Student: Which surface of the target, a fungal peptidylprolyl isomerase, does this nanobody cover?

The target sequence is MRFTSLLCGVIGATVVFAKLNPEDLLDVGEVGIEITKQIPIDECKIKASNGDTVVVHYTGKLEESDEVFDSSYEREKPLTFQLGVGQVIRGWDLGLLGMCVGEERTLTIPSGYGYGTRGIPGLIPGDATLVFDVKLINAVNKN

The starting nanobody is EVQLVESGGGLVQAGGSLRLSCVASGINSENSEVAWYRQPPGNERDWVATILPMRTLFADSVKGRFTVSRDNAKNTLYLQMNSLEPEDTATYYCWDFYREIWGQGTLVTVSS

Co-folded model of the target and the binder:
């Protein structure tokens, strides 16, 4: 999620700035996104977009219990996948869009964007809200 | 265009073994999250086993008899069933957690 806070005018003036937020076309209102480490726009060389190969580190926990169910740090290996094609849960495909390399986010993912009413038997209960801390390590645009 | 196709079912005597396959297109085998379920005749679908990147999970009724594995080069997930019992008779399905899709199923019949 990016803040756009440009104030360039005085009272009674209309200031039109180009909206450069590609995320404006996505309704991510059910996926909570908090940017916990922001990359300045002039330092953001690559943004994650649909079809990209991305590399992330993450920790996932259940919102209700705060119990960690998965962490790439515990495996000492980041996760590599193609964004936007259903290789991960929907909340990730939506919540990682537009991340700069080096950016960190906390995602709050309701069950409809996670594992649904089924959950993962023995690990994630049905209807669970998930909280992920995610760091984008790298992104390679699909060309 | 993502599909799951189970195979390997058949008739087997109690005490025998059988290996089921689930072939899936479009699965990222490094981080895939897939489960095996079974539906005994006239009953609801029951969870059997799950393979996750970090671990495998089993229903109590199959622990010690069933194992799961994957072959990333073939986009194939396996369910190895040993020491089969008549109560294991069911149609076996694989389920993709990310895409929320079922395969068509493969029938396993365990005779006494």

Tutor: It covers a largely hydrophobic patch including the target's Val88, Ile89, Tyr115, Ile120 and Pro121, bordered by charged residues such as Asp70, Lys77 and Arg118. Numbering runs sequentially along each chain, without an antibody scheme. All the structures and outcomes here are model predictions, untested by experiment.

Student: Does Leu52Phe, in the binder's CDR2, make it a better binder?

Tutor: No, it is predicted to be worse. Leu52 rests against target Ile120, and the larger ring also reaches Tyr115 and Leu123. Despite some gains elsewhere, binder Glu30 loses its salt bridge to target Lys77, and CDR3 loses contact with Pro121 and Gln87. Fitting the ring may cost more than it brings, so the starting design remains the running best.

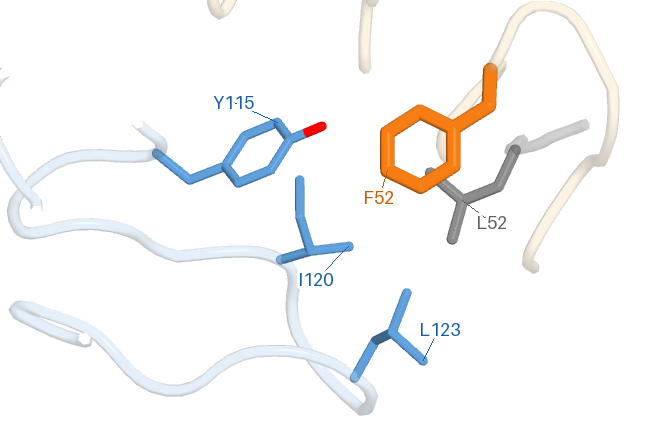
Leu52Phe is shown near Tyr115, Ile120 and Leu123, with the old side chain gray, the new one orange and target residues blue. Each close-up shows one of several predicted models, with close polar atoms joined by dashes; some don't hold up in repeat predictions, and the text doesn't count them.

Student: Would Gly26Ser + Glu33Ile + Leu57Glu + Arg99Lys help or hurt the interaction?

Tutor: Hurt, and badly, in the prediction. In CDR1, Ile33 meets target Ile120 but cannot keep Glu33's hydrogen bond to Tyr115. In CDR3, Arg99 hydrogen-bonds to the backbone of target Val85 and Gly86, whereas Lys99 only grazes Gln87. Binder Glu57 lies against target Gly122, and position 26 stays out of contact. The lost hydrogen bonds are plausible causes, though neither change is isolated.

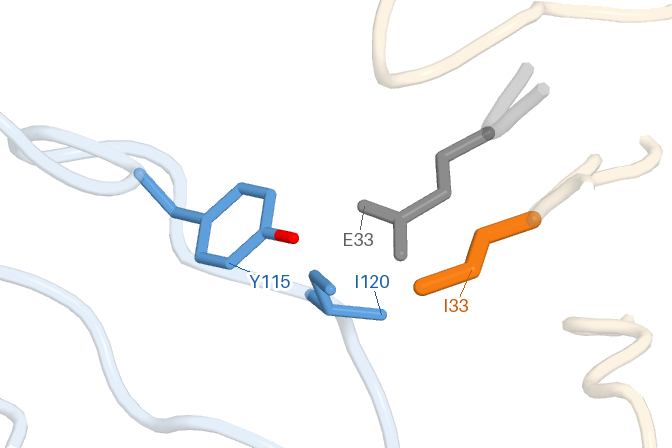
Glu33Ile is shown with target Tyr115 and Ile120.

Student: Is Gly26Arg + Leu52Ala + Phe97Val + Arg99Ser better, worse or the same as the running best?

Tutor: Far worse, by prediction. This mutant has no reliable modelled placement, so its contacts are unknown. It shrinks Leu52, Arg99 and CDR3's Phe97, which covers target Tyr115, Ile120 and Pro121. Together, that may remove too much of the binding surface.

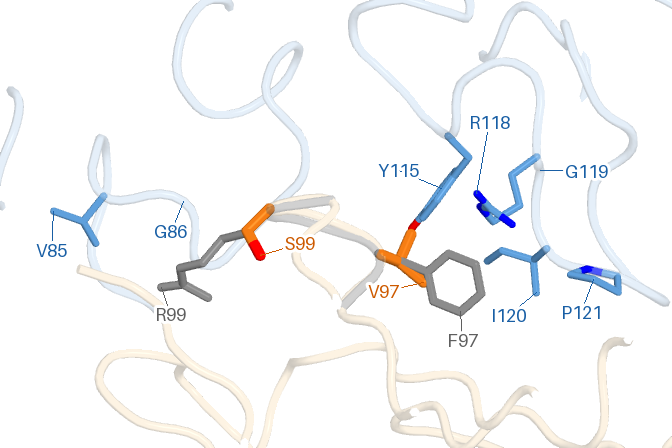
Phe97Val and Arg99Ser are laid onto the earlier design's pose, near target Val85, Gly86, Tyr115, Ile120 and Pro121.

Student: Assuming Phe97Tyr were built, would it beat the running best?

Tutor: Most likely yes, on the prediction, and it becomes the running best. The ring stays against target Tyr115 and Ile120 but leaves Pro121. Binder Tyr37, in the framework, now meets target Arg118, while Met54 trades Asp70 for Arg75. The added hydroxyl shows no hydrogen bond to the target, so the contacts don't fully explain the gain.

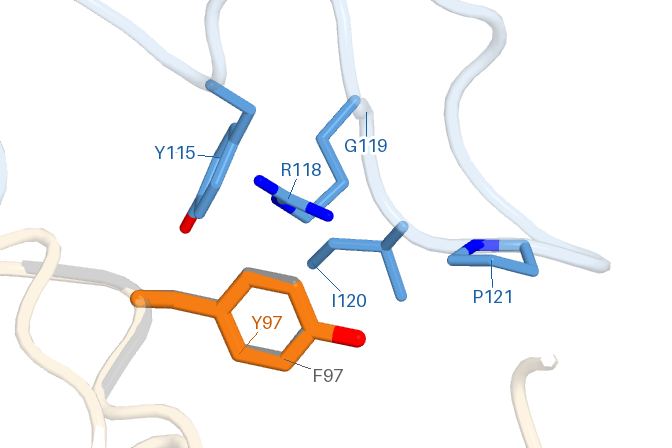
Phe97Tyr is shown with target Tyr115, Arg118, Gly119, Ile120 and Pro121.

Student: With Tyr97 in place, does Leu52Phe do anything to binding?

Tutor: Yes, it greatly weakens predicted binding. Leu52 now only brushes target Ile120 and Leu123, and the ring presses against both, plus Tyr115. But the binder moves: its Asn28, Asn31 and Tyr37 lose target Gln87, Leu79 and Arg118, respectively. In this setting, closer local packing seems to disturb the wider fit.

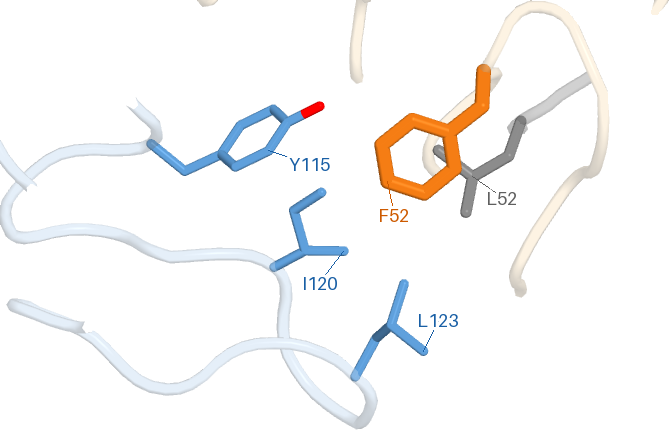
Leu52Phe is shown with target Tyr115, Ile120 and Leu123.

Student: Is the binder worse than the running best after Tyr98Ile?

Tutor: No, it is predicted to bind better, and Ile98 is carried forward. This CDR3 residue gives up target Gln87 but keeps Val88 and Ile89, aliphatic neighbours that plausibly suit a compact, branched side chain. Binder Asn31 swaps its contact with target Leu79 for a hydrogen bond to the Thr80 backbone, and Tyr97 reaches Pro121, although Arg99 lets go of Val85.

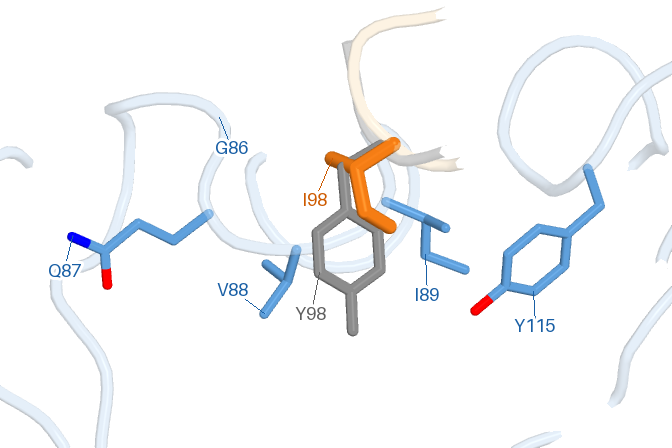
Tyr98Ile is shown with target Gly86, Gln87, Val88, Ile89 and Tyr115.

Student: Does Asn31Leu + Glu33Ala + Met54Glu + Ile98Val make a better binder?

Tutor: No, a worse one, as modelled. Leu31 gains packing with target Leu79, Phe81 and Gln87 but loses the Thr80 hydrogen bond, and Ala33 no longer reaches Tyr115. Glu54 keeps target Arg75 but not Asp70, while Val98 keeps Ile98's partners. The extra packing may not repay the lost hydrogen bonds.

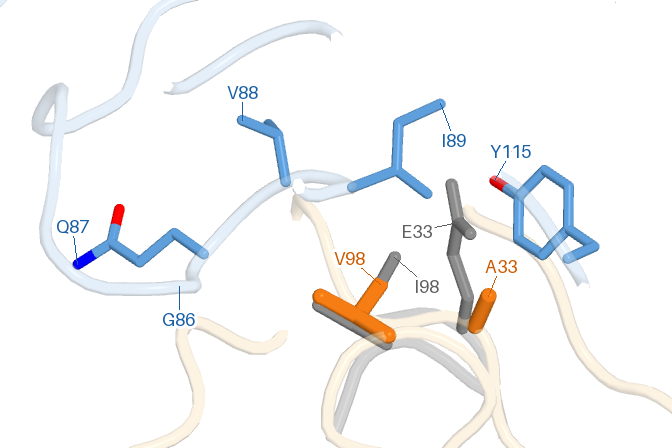
Ile98Val and Glu33Ala are shown with target Gln87, Val88, Ile89 and Tyr115.

Student: Would Pro53His help or hurt?

Tutor: Neither, really, according to the prediction, so Pro53 stays. This CDR2 proline makes no lasting contact, whereas histidine meets target Leu79 and Val88 and hydrogen-bonds to the Gln87 backbone. Binder Arg55 also gains a salt bridge with target Asp70. The contacts don't explain why these additions bring no benefit.

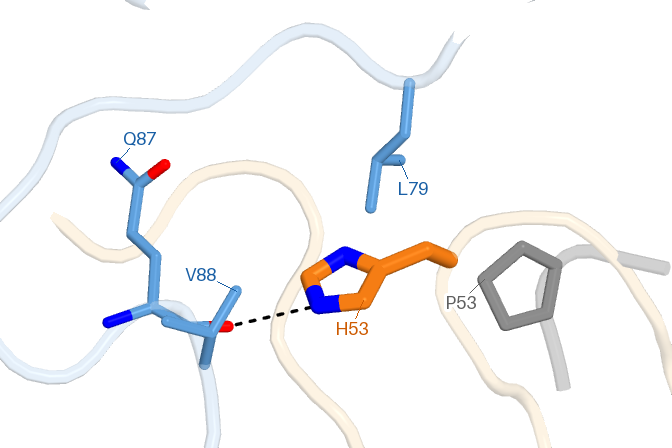
Pro53His is shown with target Leu79, Gln87 and Val88.

Student: Is Glu33Asp + Leu57Glu + Ile98Leu + Arg99Asn better, worse or the same?

Tutor: Much worse, the model predicts. Asp33 keeps the hydrogen bond to target Tyr115, and Leu98 keeps Val88 and Ile89 while adding Gln87. However, Asn99 loses the Gly86 backbone, Glu57 puts a charge against the target's hydrophobic Leu123, and binder Trp102 leaves target Arg118. Any of these could contribute.

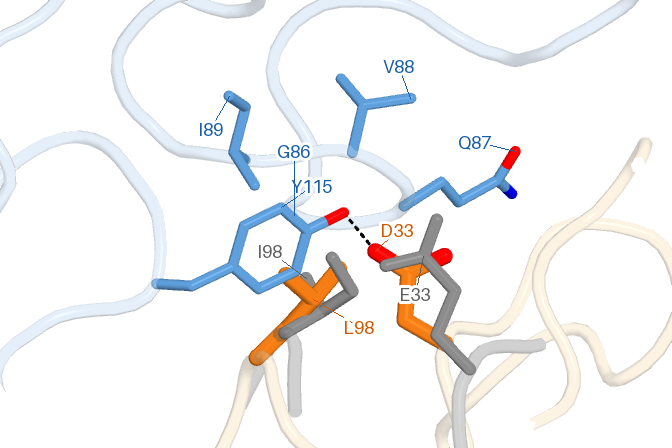
Ile98Leu and Glu33Asp are shown with target Gln87, Val88, Ile89 and Tyr115.

Student: If Leu52Phe + Pro53His + Arg55Lys + Glu100Arg were built, would it beat the running best?

Tutor: Most likely, yes: predicted binding improves, and all four are carried forward. Where Leu52 meets target Ile120, Phe52 adds Phe69, Asp70 and Leu123. His53 makes only glancing contacts, and Lys55 preserves Arg55's hydrogen bond to the target's Phe69 backbone. In CDR3, Glu100 has no stable partner, but Arg100 hydrogen-bonds to the backbone of target Ser111, Gly112 and Gly114, a helical stretch whose carbonyls would suit arginine. Phe52 fares badly alone in earlier designs, so context seems to matter, and no single substitution can take the credit.

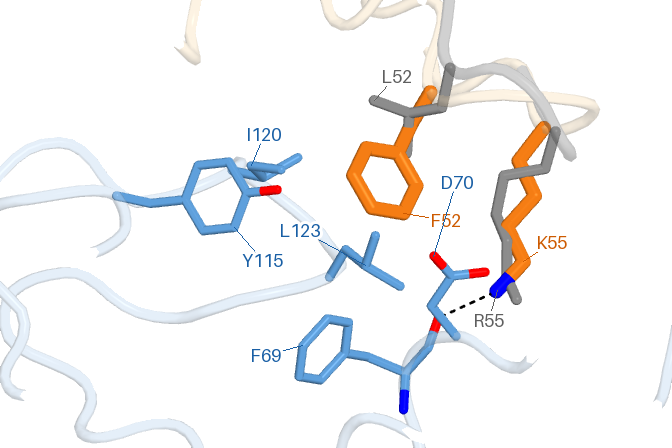
Leu52Phe and Arg55Lys are shown with target Phe69, Asp70, Tyr115, Ile120 and Leu123.

Student: Does Glu30Gln + Phe52Leu + Ile98Thr + Arg100Lys do anything to binding?

Tutor: Not really; it is predicted to be neutral, and the running best stands. Gln30 loses the salt bridge to target Lys77, Leu52 retains only Ile120, and Lys100 merely skims the helix. In return, Thr98 hydrogen-bonds to the target's Gly86 backbone while keeping Val88 and Ile89, and His53 bonds to the Gln87 backbone. Gains may offset losses, which suggests that Glu30, Phe52 and Arg100 are not indispensable.

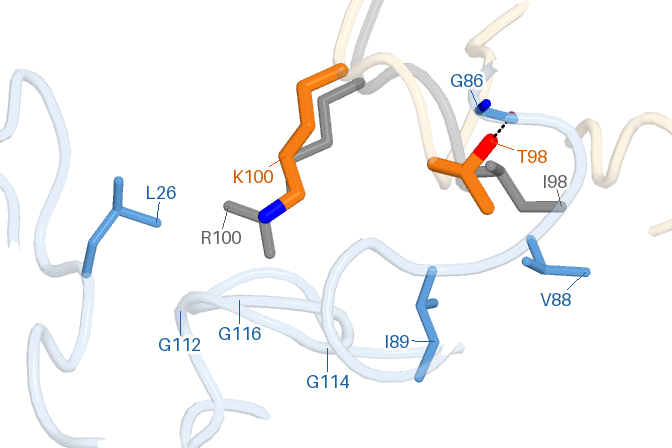
Arg100Lys and Ile98Thr are shown with target Gly86, Val88, Ile89, Gly112, Gly114 and Gly116.

Student: Is the binder worse after Asn31Tyr + Ile98Lys + Arg99Tyr + Arg100Thr?

Tutor: Yes, it is expected to bind far worse. Tyr31, Tyr99 and Thr100 lose their predecessors' hydrogen bonds to the target backbone at Thr80, Gly86 and the helix, respectively. Lys98 gains one to target Gln87, but loses Ile89 and brings a charge beside Val88. Both the polar anchoring and the hydrophobic fit probably suffer.

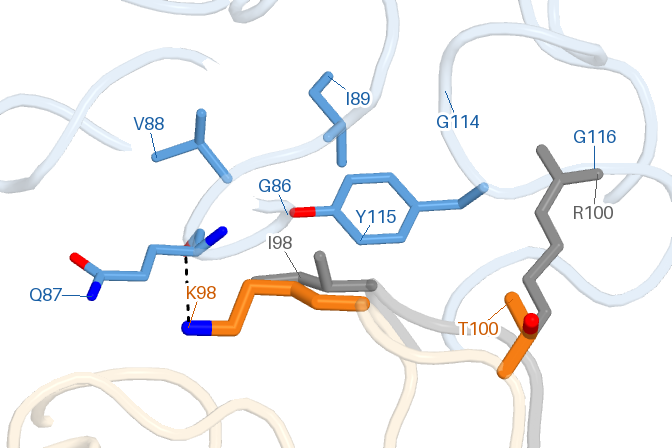
Ile98Lys and Arg100Thr are shown with target Gln87, Val88, Ile89, Gly114 and Tyr115.

Student: Does Tyr97Asn make a better binder?

Tutor: No, a worse one, by prediction. Tyr97 spans target Tyr115, Ile120 and Pro121, while the small, polar asparagine reaches only Tyr115. Binder His53 gains a hydrogen bond to target Asp70, apparently too little to compensate. As a lone substitution, this is good evidence that the ring's coverage matters.

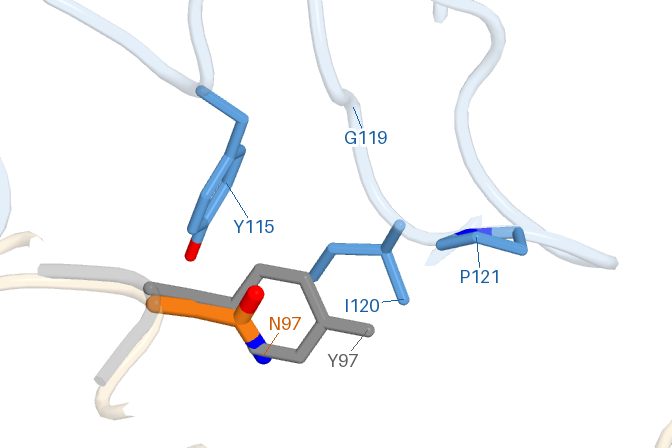
Tyr97Asn is shown with target Tyr115, Gly119, Ile120 and Pro121.

Student: Would Glu33Leu + Phe52Tyr + Tyr97Val + Ile98Phe help or hurt?

Tutor: Hurt, with a large predicted loss. Leu33 trades the hydrogen bond to target Tyr115 for packing with Ile120 and Leu123. Tyr52 keeps only target Asp70, Val97 loses Pro121, and Phe98 meets Tyr58 and Val88 but drops Gln87 and Ile89. The binder settles differently, and its Lys55 and Arg100 lose bonds to target Phe69 and Ser111. Shape appears to matter as well as hydrophobicity.

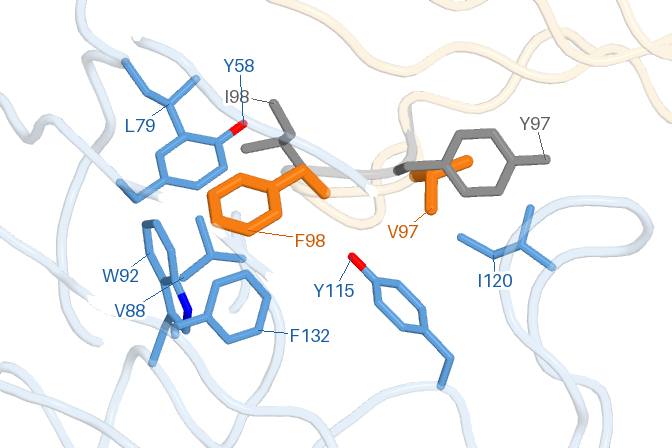
Ile98Phe and Tyr97Val are shown with the old binder laid onto the new pose, near target Tyr58, Val88, Tyr115 and Ile120.

Student: Is Asn31Tyr + Thr50Ser + Tyr97Trp + Arg99Ser better, worse or the same?

Tutor: Worse, as computed. Trp97 keeps tyrosine's partners and adds target Gly119, but Tyr31 and Ser99 lose the hydrogen bonds to target Thr80 and Gly86. Ser50, in CDR2, gives up a faint contact with Ile120, and binder Arg100 loses its bonds to target Ser111 and Gly112. With so much changing, tryptophan itself cannot be judged.

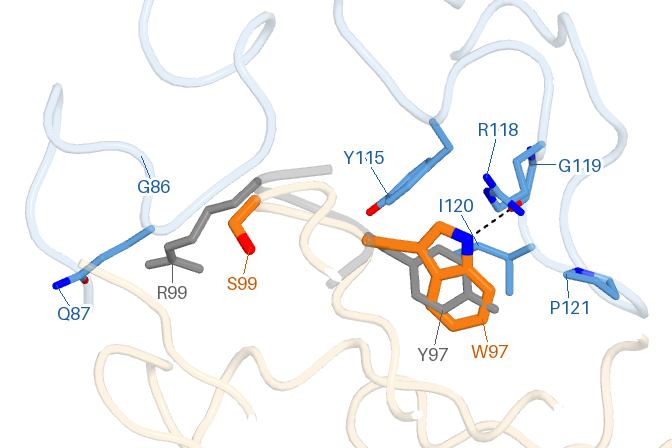
Tyr97Trp and Arg99Ser are shown with target Gly86, Tyr115, Gly119, Ile120 and Pro121.

Student: Which design comes out best overall?

Tutor: The one carrying Leu52Phe + Pro53His + Arg55Lys + Phe97Tyr + Tyr98Ile + Glu100Arg. It is predicted to bind far better than the start, with a confidently modelled interface.

Its sequence is EVQLVESGGGLVQAGGSLRLSCVASGINSENSEVAWYRQPPGNERDWVATIFHMKTLFADSVKGRFTVSRDNAKNTLYLQMNSLEPEDTATYYCWDYIRRIWGQGTLVTVSS

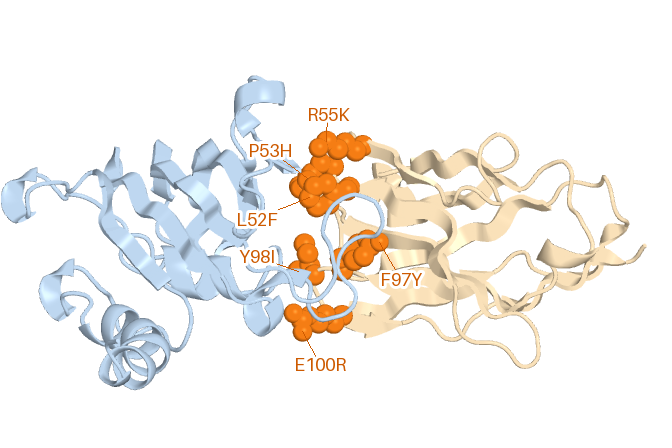
The whole final complex is shown with the target pale blue, the binder pale orange and the side chains that differ from the start as orange spheres.

Student: So what does this target want from a binder?

Tutor: The clearest predicted preferences are in CDR3: an aromatic ring at 97, with tyrosine ahead of phenylalanine and asparagine, over target Tyr115, Ile120 and Pro121, and a compact, branched residue such as isoleucine at 98 against Val88 and Ile89. Binder Tyr37, Trp95 and Trp102 also contact target Arg118, though they are never varied.

Around that core, the predictions favor hydrogen bonds from binder Glu33 to target Tyr115, and from Asn31 and Arg99 to the target backbone at Thr80 and Gly86. Every mutant replacing one of these does worse, although always with other substitutions present. Arg100 and Phe52 belong to a favored combination but appear replaceable.

The predictions argue against adding Phe52 alone, shrinking the ring at 97 and, more tentatively, placing charges against hydrophobic residues or trading those hydrogen bonds for extra packing.